# Side-chain replacements in a minibinder for a Porphyromonas pyridoxal phosphate homeostasis protein

This site on the pyridoxal phosphate homeostasis protein from Porphyromonas mixes hydrophobic side chains with charged groups and exposed loop backbone. A binder must cover the nonpolar surface without leaving nearby polar groups buried and unpaired.

Target sequence: MKKELGDCCRLVAVSKFHPSGSIREAYRAGQRIFGENRAQELVAKYDELKDELKDVEWHFIGSLQSNKVKFLVPFVSLIQSVSSQKLLDEIEKQAAKIDRVVDILLEVHVAKEETKSGFSVNDVYQVVKTFIESGLYRHIRLRGLMTMATNTDDEQLIRHEFHSVSELFYRIKRDFALPDFDELSMGMSNDYPLAIAEGATLVRIGTSIFGEREYNVDSNKK

Starting binder, 64 residues: MSERAKKYKKQLEQAYEIAKKMSKDIFQNFANIIRVTLIMEGASDEEKAIVEKTIQKYWKELNQ

Here is the predicted structure of the unmutated complex.
């Protein structure tokens, strides 16, 4: 069982700040999944590349404001960062308007940083229960969970955090009989080997330029 | 050897140790991740070749 968890891990290549030439080169090498953390940039890249790179899966992996949902639901392959009931409801509303089923992950907060997004472990379980029991989300397919670990060199803490989300993921699969609940998105440039060891099915990796990344974005934003 | 090649050789060593404990097929996931990341970073042909040689070395060791 544990040996099979990491065997099917796929890369989400984070394309923020990359020229389209790098995206095209990765595509020619077989890469199909690209991720963006800002809605306007995702829309722009989709519009630029959609006719050329027709089978790209675009993932949204950043904070999603409700007023931006309508721009993504026509084409997005996966929204990984659903961290509130309000956002879940807005996705259903906008997807229903165009009669499209949108795949999502629920974001779980386990990191020590208070500024990281996500439902608490207990809250996300209740969100899934309500999702299933209400029958109101006909235009959403719940595909799994997403998380980020604490930004630290403490590998023991990182593995513990990933393990707890993996345990939650399998508890949800067991309790609710969800056949499409098959994605566990965790692990980034600094910790993805540990995430794969703990059963990640998607890892989200930027470059060194992207790794100016969260801390450089924080310094630019104050 | 460049700092980029050193970084990914170190990651491949970690991937090898994980694969020994779990399954050799996990190593292919790591290798593919590193190959695409090199492309996205604009790595030189020399850097790509060094990393690919390291991938093949560990793959051979995992299959012995």
């Amino acid at each position: 069982m544990k040996k099979e968890l990491g065997d099917c891990c796929r890369l989400v290549a984070v394309s923020k700040f990359h020229p389209s030439g790098s995206i095209r080169e990765a595509y020619r090498a077989g890469q199909r999944i690209f991720g963006e953390n800002r809605a306007q940039e995702l829309v722009a890249k989709y519009d630029e590349l959609k006719d050329e790179l027709k089978d790209v899966e675009w993932h949204f992996i950043g904070s999603l404001q409700s007023n931006k949902v309508k721009f993504l639901v026509p084409f997005v392959s996966l929204i990984q960062s659903v961290s509130s009931q309000k956002l879940l409801d807005e996705i259903e509303k906008q997807a229903a308007k165009i009669d499209r089923v949108v795949d999502i992950l629920l974001e779980v907060h386990v990191a020590k940083e208070e500024t990281k997004s996500g439902f608490s472990v207990n809250d996300v379980y209740q969100v899934v229960k309500t999702f299933i029991e209400s029958g109101l989300y006909r235009h959403i397919r719940l595909r799994g969970l997403m998380t980020m670990a604490t930004n630290t060199d403490d590998e023991q803490l990182i593995r513990h955090e990933f393990h707890s989300v993996s345990e939650l993921f399998y508890r949800i699969k067991r309790d609710f009989a969800l056949p499409d609940f098959d994605e566990l998105s965790m692990g980034m440039s600094n910790d993805y080997p540990l995430a794969i060891a703990e059963g990640a099915t998607l890892v989200r990796i930027g470059t060194s330029i992207f790794g100016e990344r969260e801390y450089n974005v924080d310094s630019n934003k104050k | 050897m460049s700092e980029r090649a050193k970084k990914y050789k170190k990651q491949l060593e970690q991937a090898y140790e994980i694969a020994k404990k779990m399954s050799k097929d996990i190593f292919q996931n790591f290798a593919n991740i590193i190959r695409v990341t090199l492309i996205m970073e604009g790595a030189s042909d020399e850097e790509k070749a060094i990393v690919e040689k390291t991938i093949q070395k560990y793959w051979k060791e995992l299959n012995q």

All structures and outcomes here come from computation, and no affinity has been measured. Each candidate is built on and compared with the best design so far, called the template. Replacements are always in the binder.

## Candidate 1

Methionine 22 to tyrosine, asparagine 29 to histidine and phenylalanine 30 to valine together rank worse. Tyr22, in helix 1, trades packing on target Ala197 for a hydrogen bond to Arg159. In helix 2, His29 lacks asparagine's hydrogen bond to the target's Asp7 backbone, and Val30 no longer reaches target Ile196. Their separate effects are unresolved.

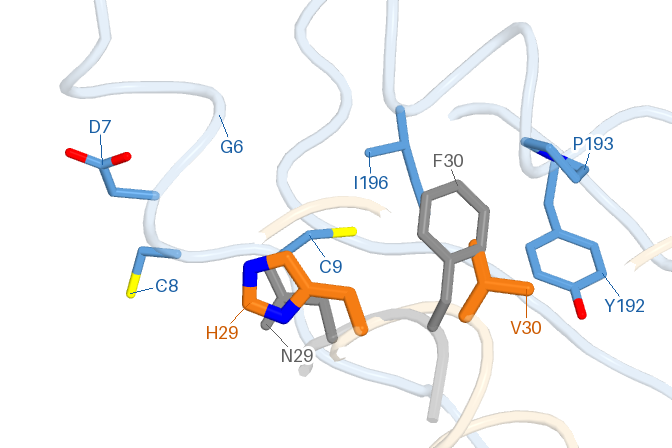
Asparagine 29 to histidine and phenylalanine 30 to valine near target Asp7, Cys9 and Tyr192, with old side chains gray, new ones orange and target residues blue. Only one of the repeated predictions is pictured each time, with dashes for its possible hydrogen bonds; the text follows the consensus of the predictions, so the two can differ.

## Candidate 2

With isoleucine 39 to phenylalanine, methionine 40 to leucine and lysine 48 to tyrosine, predicted binding is far weaker. No reliable pose emerges. In the template, Ile39 rests on target Glu25 and Ala26, Met40 lies against His18 and its neighbours, and Lys48 forms a salt bridge with Glu25. Disturbing any of these could be responsible.

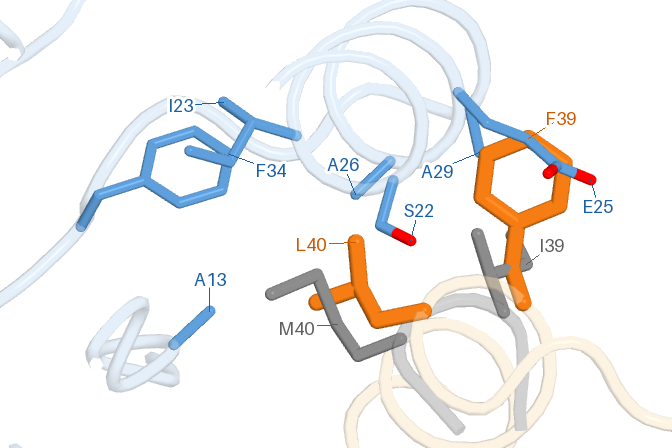
Methionine 40 to leucine and isoleucine 39 to phenylalanine, overlaid on the template pose near target Ser22, Glu25 and Ala26.

## Candidate 3

Asparagine 29 to serine, isoleucine 33 to tyrosine and isoleucine 39 to lysine come out far behind in the prediction. The binder cannot be placed with confidence. All lie in helix 2, where Ile33 had packed against target Leu11, Tyr192 and Val203.

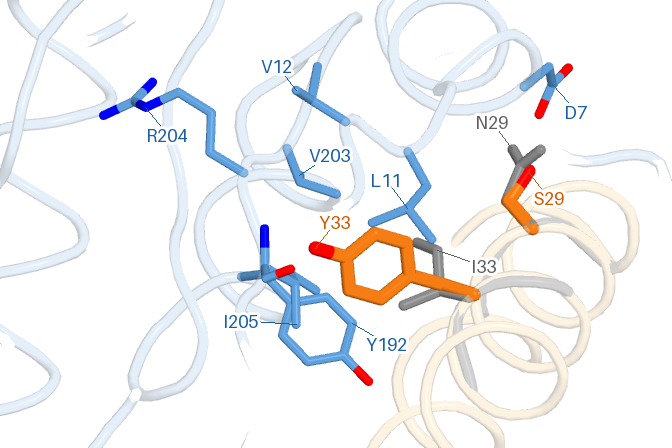
Isoleucine 33 to tyrosine and asparagine 29 to serine, overlaid on the template pose near target Asp7, Leu11 and Tyr192.

## Candidate 4

Isoleucine 33 to tyrosine alone is expected to hurt greatly. The pose is again uncertain, so this replacement could suffice to explain candidate 3. The hydrophobic space between target Leu11 and Tyr192 probably cannot accommodate a large ring bearing a hydroxyl.

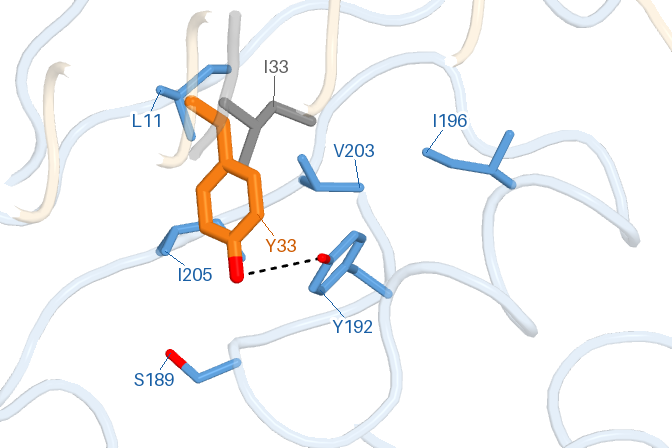
Isoleucine 33 to tyrosine among target Leu11, Tyr192 and Val203.

## Candidate 5

Combining isoleucine 18 to leucine, isoleucine 26 to valine and methionine 40 to glycine ranks far worse. The model finds no dependable arrangement. Glycine removes the side chain that lay against target Ser15, His18, Ser22 and Ala26, and may destabilize helix 2. The milder replacements, beside target Pro193 and Ile196, could also contribute.

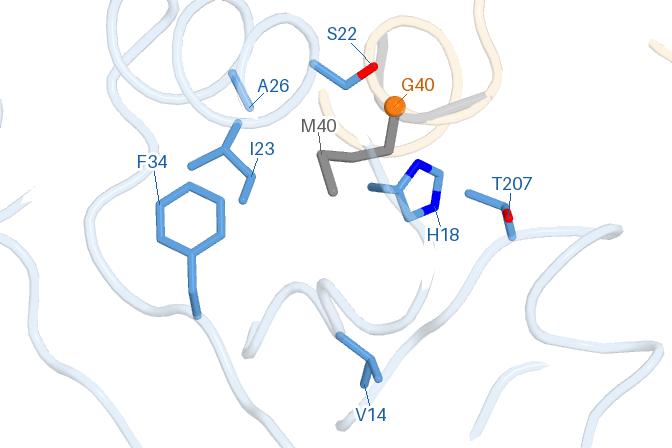
Methionine 40 to glycine, overlaid on the template pose near target His18, Ser22 and Ala26.

## Candidate 6

Predicted binding is much weaker after glutamine 11 to lysine, isoleucine 33 to valine and valine 36 to isoleucine. Lys11 gives up packing and hydrogen bonding with target Tyr192 and bonds to the Ser189 backbone. Val33 and Ile36 still touch target Leu11, but the binder shifts, suggesting that even conservative replacements may disturb the fit.

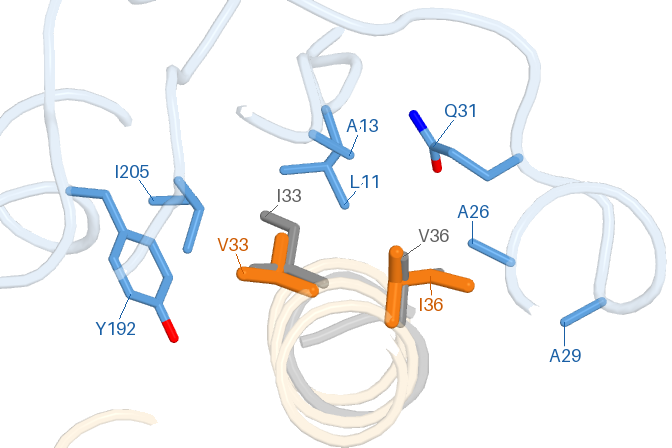
Isoleucine 33 to valine and valine 36 to isoleucine near target Leu11, Gln31 and Tyr192.

## Candidate 7

Phenylalanine 30 to valine alone ranks better and gives the new template. Valine keeps the packing on target Tyr192 and Pro193 while releasing Ile196. Binder Gln11 and Gln14 gain hydrogen bonds to the target's Ser189 backbone and Glu155, respectively, perhaps because the smaller side chain lets helix 1 settle. Candidate 1's deficit therefore probably involves its other replacements.

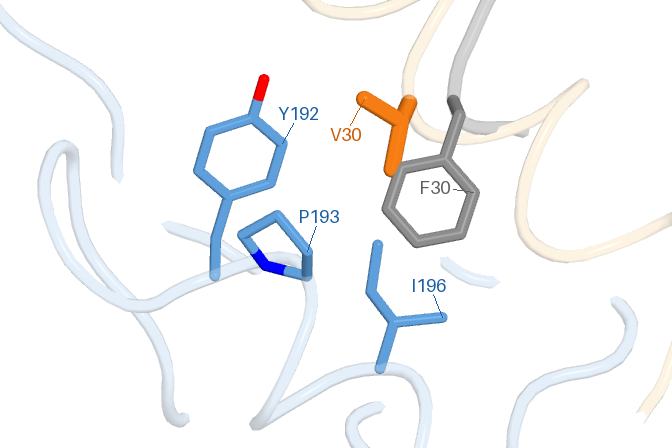
Phenylalanine 30 to valine beside target Tyr192, Pro193 and Ile196.

## Candidate 8

Aspartate 25 to asparagine with isoleucine 33 to aspartate falls far behind in the prediction. No convincing pose remains. Asn25 removes a like charge near target Asp7, but Asp33 introduces a carboxylate where isoleucine met target Leu11 and Tyr192. Burying that charge is the likelier cost.

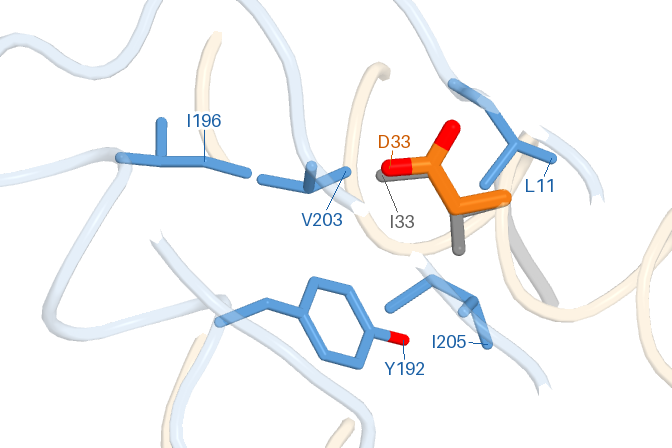
Isoleucine 33 to aspartate near target Leu11, Tyr192 and Ile205.

## Candidate 9

Valine 30 to leucine and valine 36 to glutamine are jointly expected to hurt considerably. Leu30 reaches target Ile196, as phenylalanine did. Gln36 loses contact with target Gln31 and sets a polar amide against Leu11. Either added length or misplaced polarity could be at fault.

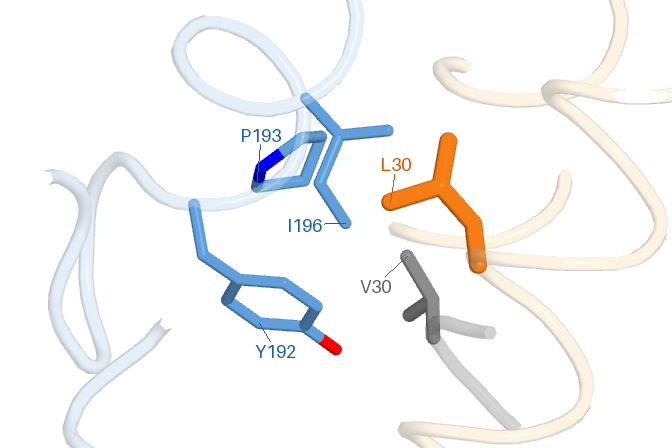
Valine 30 to leucine beside target Tyr192, Pro193 and Ile196.

## Candidate 10

Glutamine 14 to glutamate, valine 36 to alanine and isoleucine 39 to lysine rank worse as a group. Glu14 replaces a hydrogen bond to target Glu155 with likely repulsion, Ala36 scarcely reaches target Leu11, and Lys39 moves to target Ala29. The pose shifts, detaching binder Ile18 and Met22 from target Pro193 and Ala197.

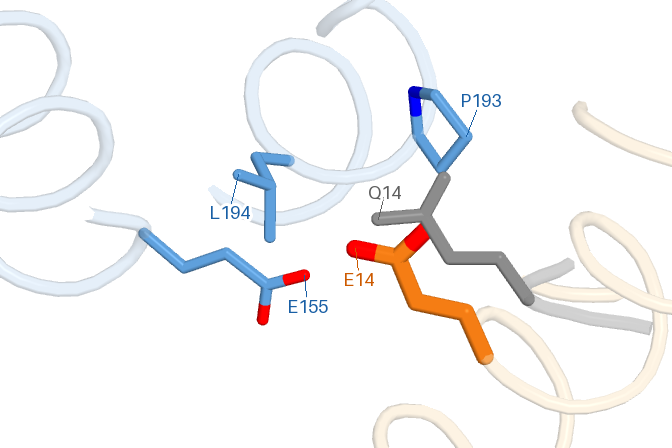
Glutamine 14 to glutamate near target Glu155 and Pro193.

## Candidate 11

Glutamate 13 to lysine with aspartate 25 to phenylalanine comes out ahead in the prediction, and both are carried forward. Phe25 removes the negative charge near target Asp7 and packs on Gly6, whose lack of a side chain leaves the backbone accessible. Position 13 makes no persistent contact before or after, so Phe25 is the likelier, though unproven, contributor.

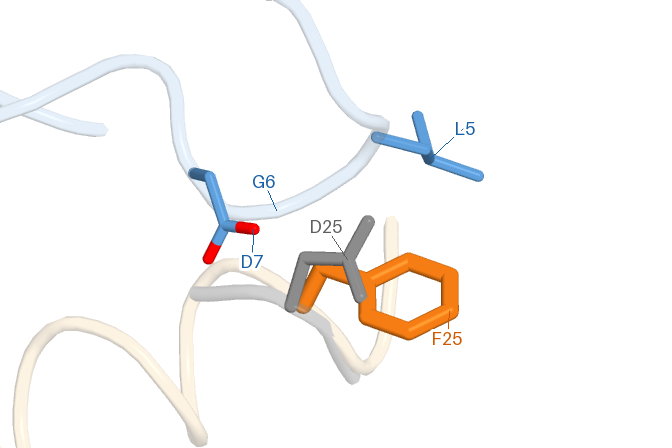
Aspartate 25 to phenylalanine beside target Leu5, Gly6 and Asp7.

## Candidate 12

Phenylalanine 25 to glutamine makes predicted binding far weaker. Glutamine only grazes target Gly6, where the ring had packed. Both residues are neutral, which suggests that contact with this loop matters beyond simply avoiding a negative charge.

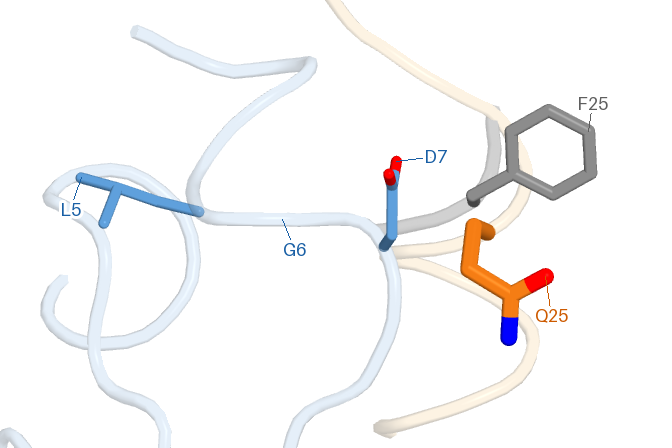
Phenylalanine 25 to glutamine beside target Leu5, Gly6 and Asp7.

## Candidate 13

Isoleucine 34 to lysine ranks far worse. Isoleucine hardly met target Tyr192, whereas lysine packs on it and forms a hydrogen bond. However, binder Gln14 loses its packing on target Pro193, and Phe25 leaves target Gly6. The local gain apparently disturbs the wider fit.

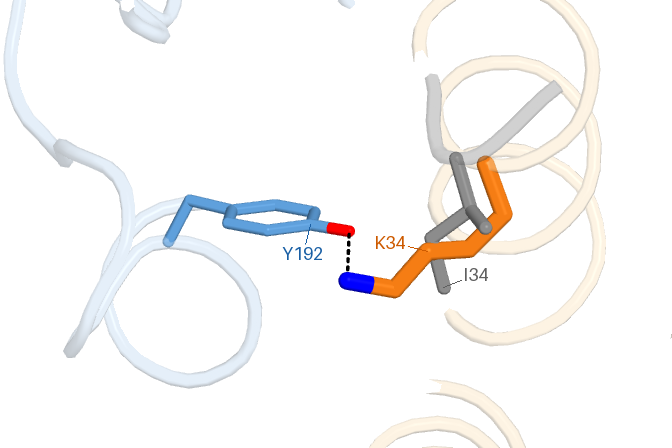
Isoleucine 34 to lysine beside target Tyr192.

## Candidate 14

Glutamine 14 to lysine is expected to hurt. A salt bridge replaces the hydrogen bond to target Glu155, but packing on Pro193 disappears. Binder Phe25 and Thr37 also lose target Gly6 and Ile205. An exposed charge pair may be worth less than these contacts.

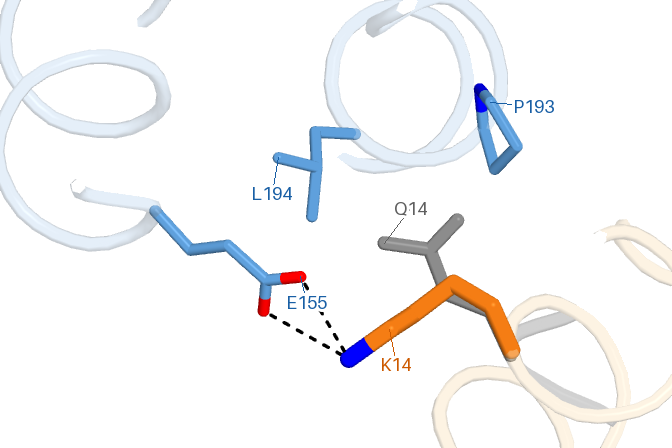
Glutamine 14 to lysine near target Glu155 and Pro193.

## Candidate 15

Predicted binding is stronger with phenylalanine 25 to aspartate, glutamine 28 to leucine and threonine 37 to isoleucine, and this becomes the template. The restored Asp25 now packs on target Leu5 and hydrogen-bonds to the Gly6 backbone. Leu28 covers Gly6, which Gln28 did not steadily touch, perhaps taking over the ring's role. Ile37 offers target Ile205 a more hydrophobic partner than threonine. No replacement can be credited individually.

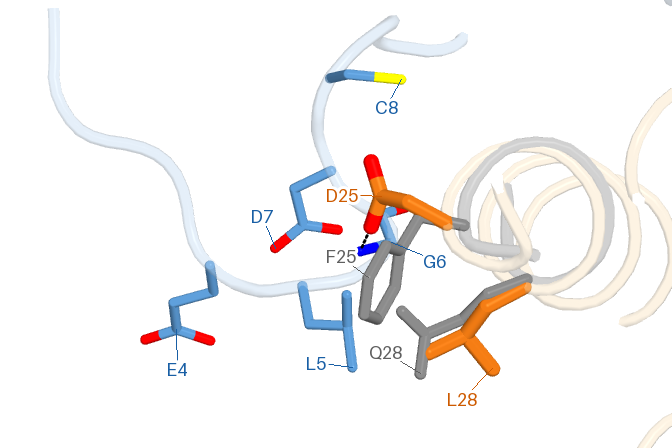
Phenylalanine 25 to aspartate and glutamine 28 to leucine beside target Leu5, Gly6 and Asp7.

## Candidate 16

Valine 30 to methionine with tryptophan 59 to glycine comes out behind in the prediction. Met30 exchanges target Tyr192 for Ile196, and binder Gln14 loses its hydrogen bond to target Glu155. Position 59 has no lasting target contact, but glycine could destabilize helix 3, so the cause is ambiguous.

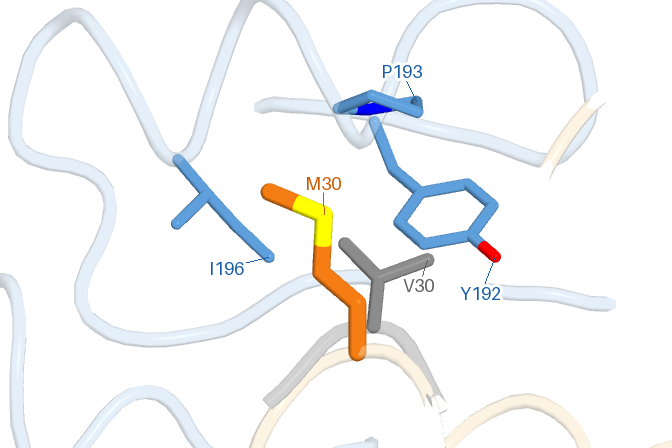
Valine 30 to methionine beside target Tyr192, Pro193 and Ile196.

## The resulting design

Candidate 15 is the best overall, ranking far better than the start with a confidently predicted interface. It carries glutamate 13 to lysine, glutamine 28 to leucine, phenylalanine 30 to valine and threonine 37 to isoleucine.

Final sequence: MSERAKKYKKQLKQAYEIAKKMSKDIFLNVANIIRVILIMEGASDEEKAIVEKTIQKYWKELNQ

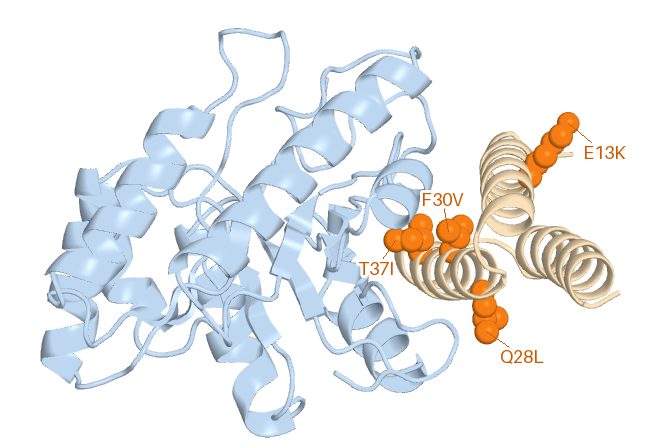
The final complex, with the target pale blue, the binder pale orange and side chains that differ from the start as orange spheres.

## What the predictions favor

The predictions favor a closely fitted aliphatic face on helix 2: Val30 against target Tyr192 and Pro193, Ile33 and Val36 against Leu11, and Ile37 against Ile205. The binder's Ile39 and long, flexible Met40 extend this face to target Glu25, His18 and Ala26, although neither was varied alone.

On helix 1, neutral amides at positions 11 and 14 combine hydrogen bonding with packing, while Ile18 and Met22 cover target Pro193 and Ala197. The target loop around Gly6 appears to want nonpolar cover, from either Phe25 or Leu28 accompanied by Asp25.

The predictions argue against tyrosine at binder position 33, lysine at 14 or 34, and glutamine in place of Phe25. They also lean against side chains larger than valine at 30 and, less certainly, a charge at 33. A new hydrogen bond or salt bridge is unlikely to help if it displaces packing elsewhere.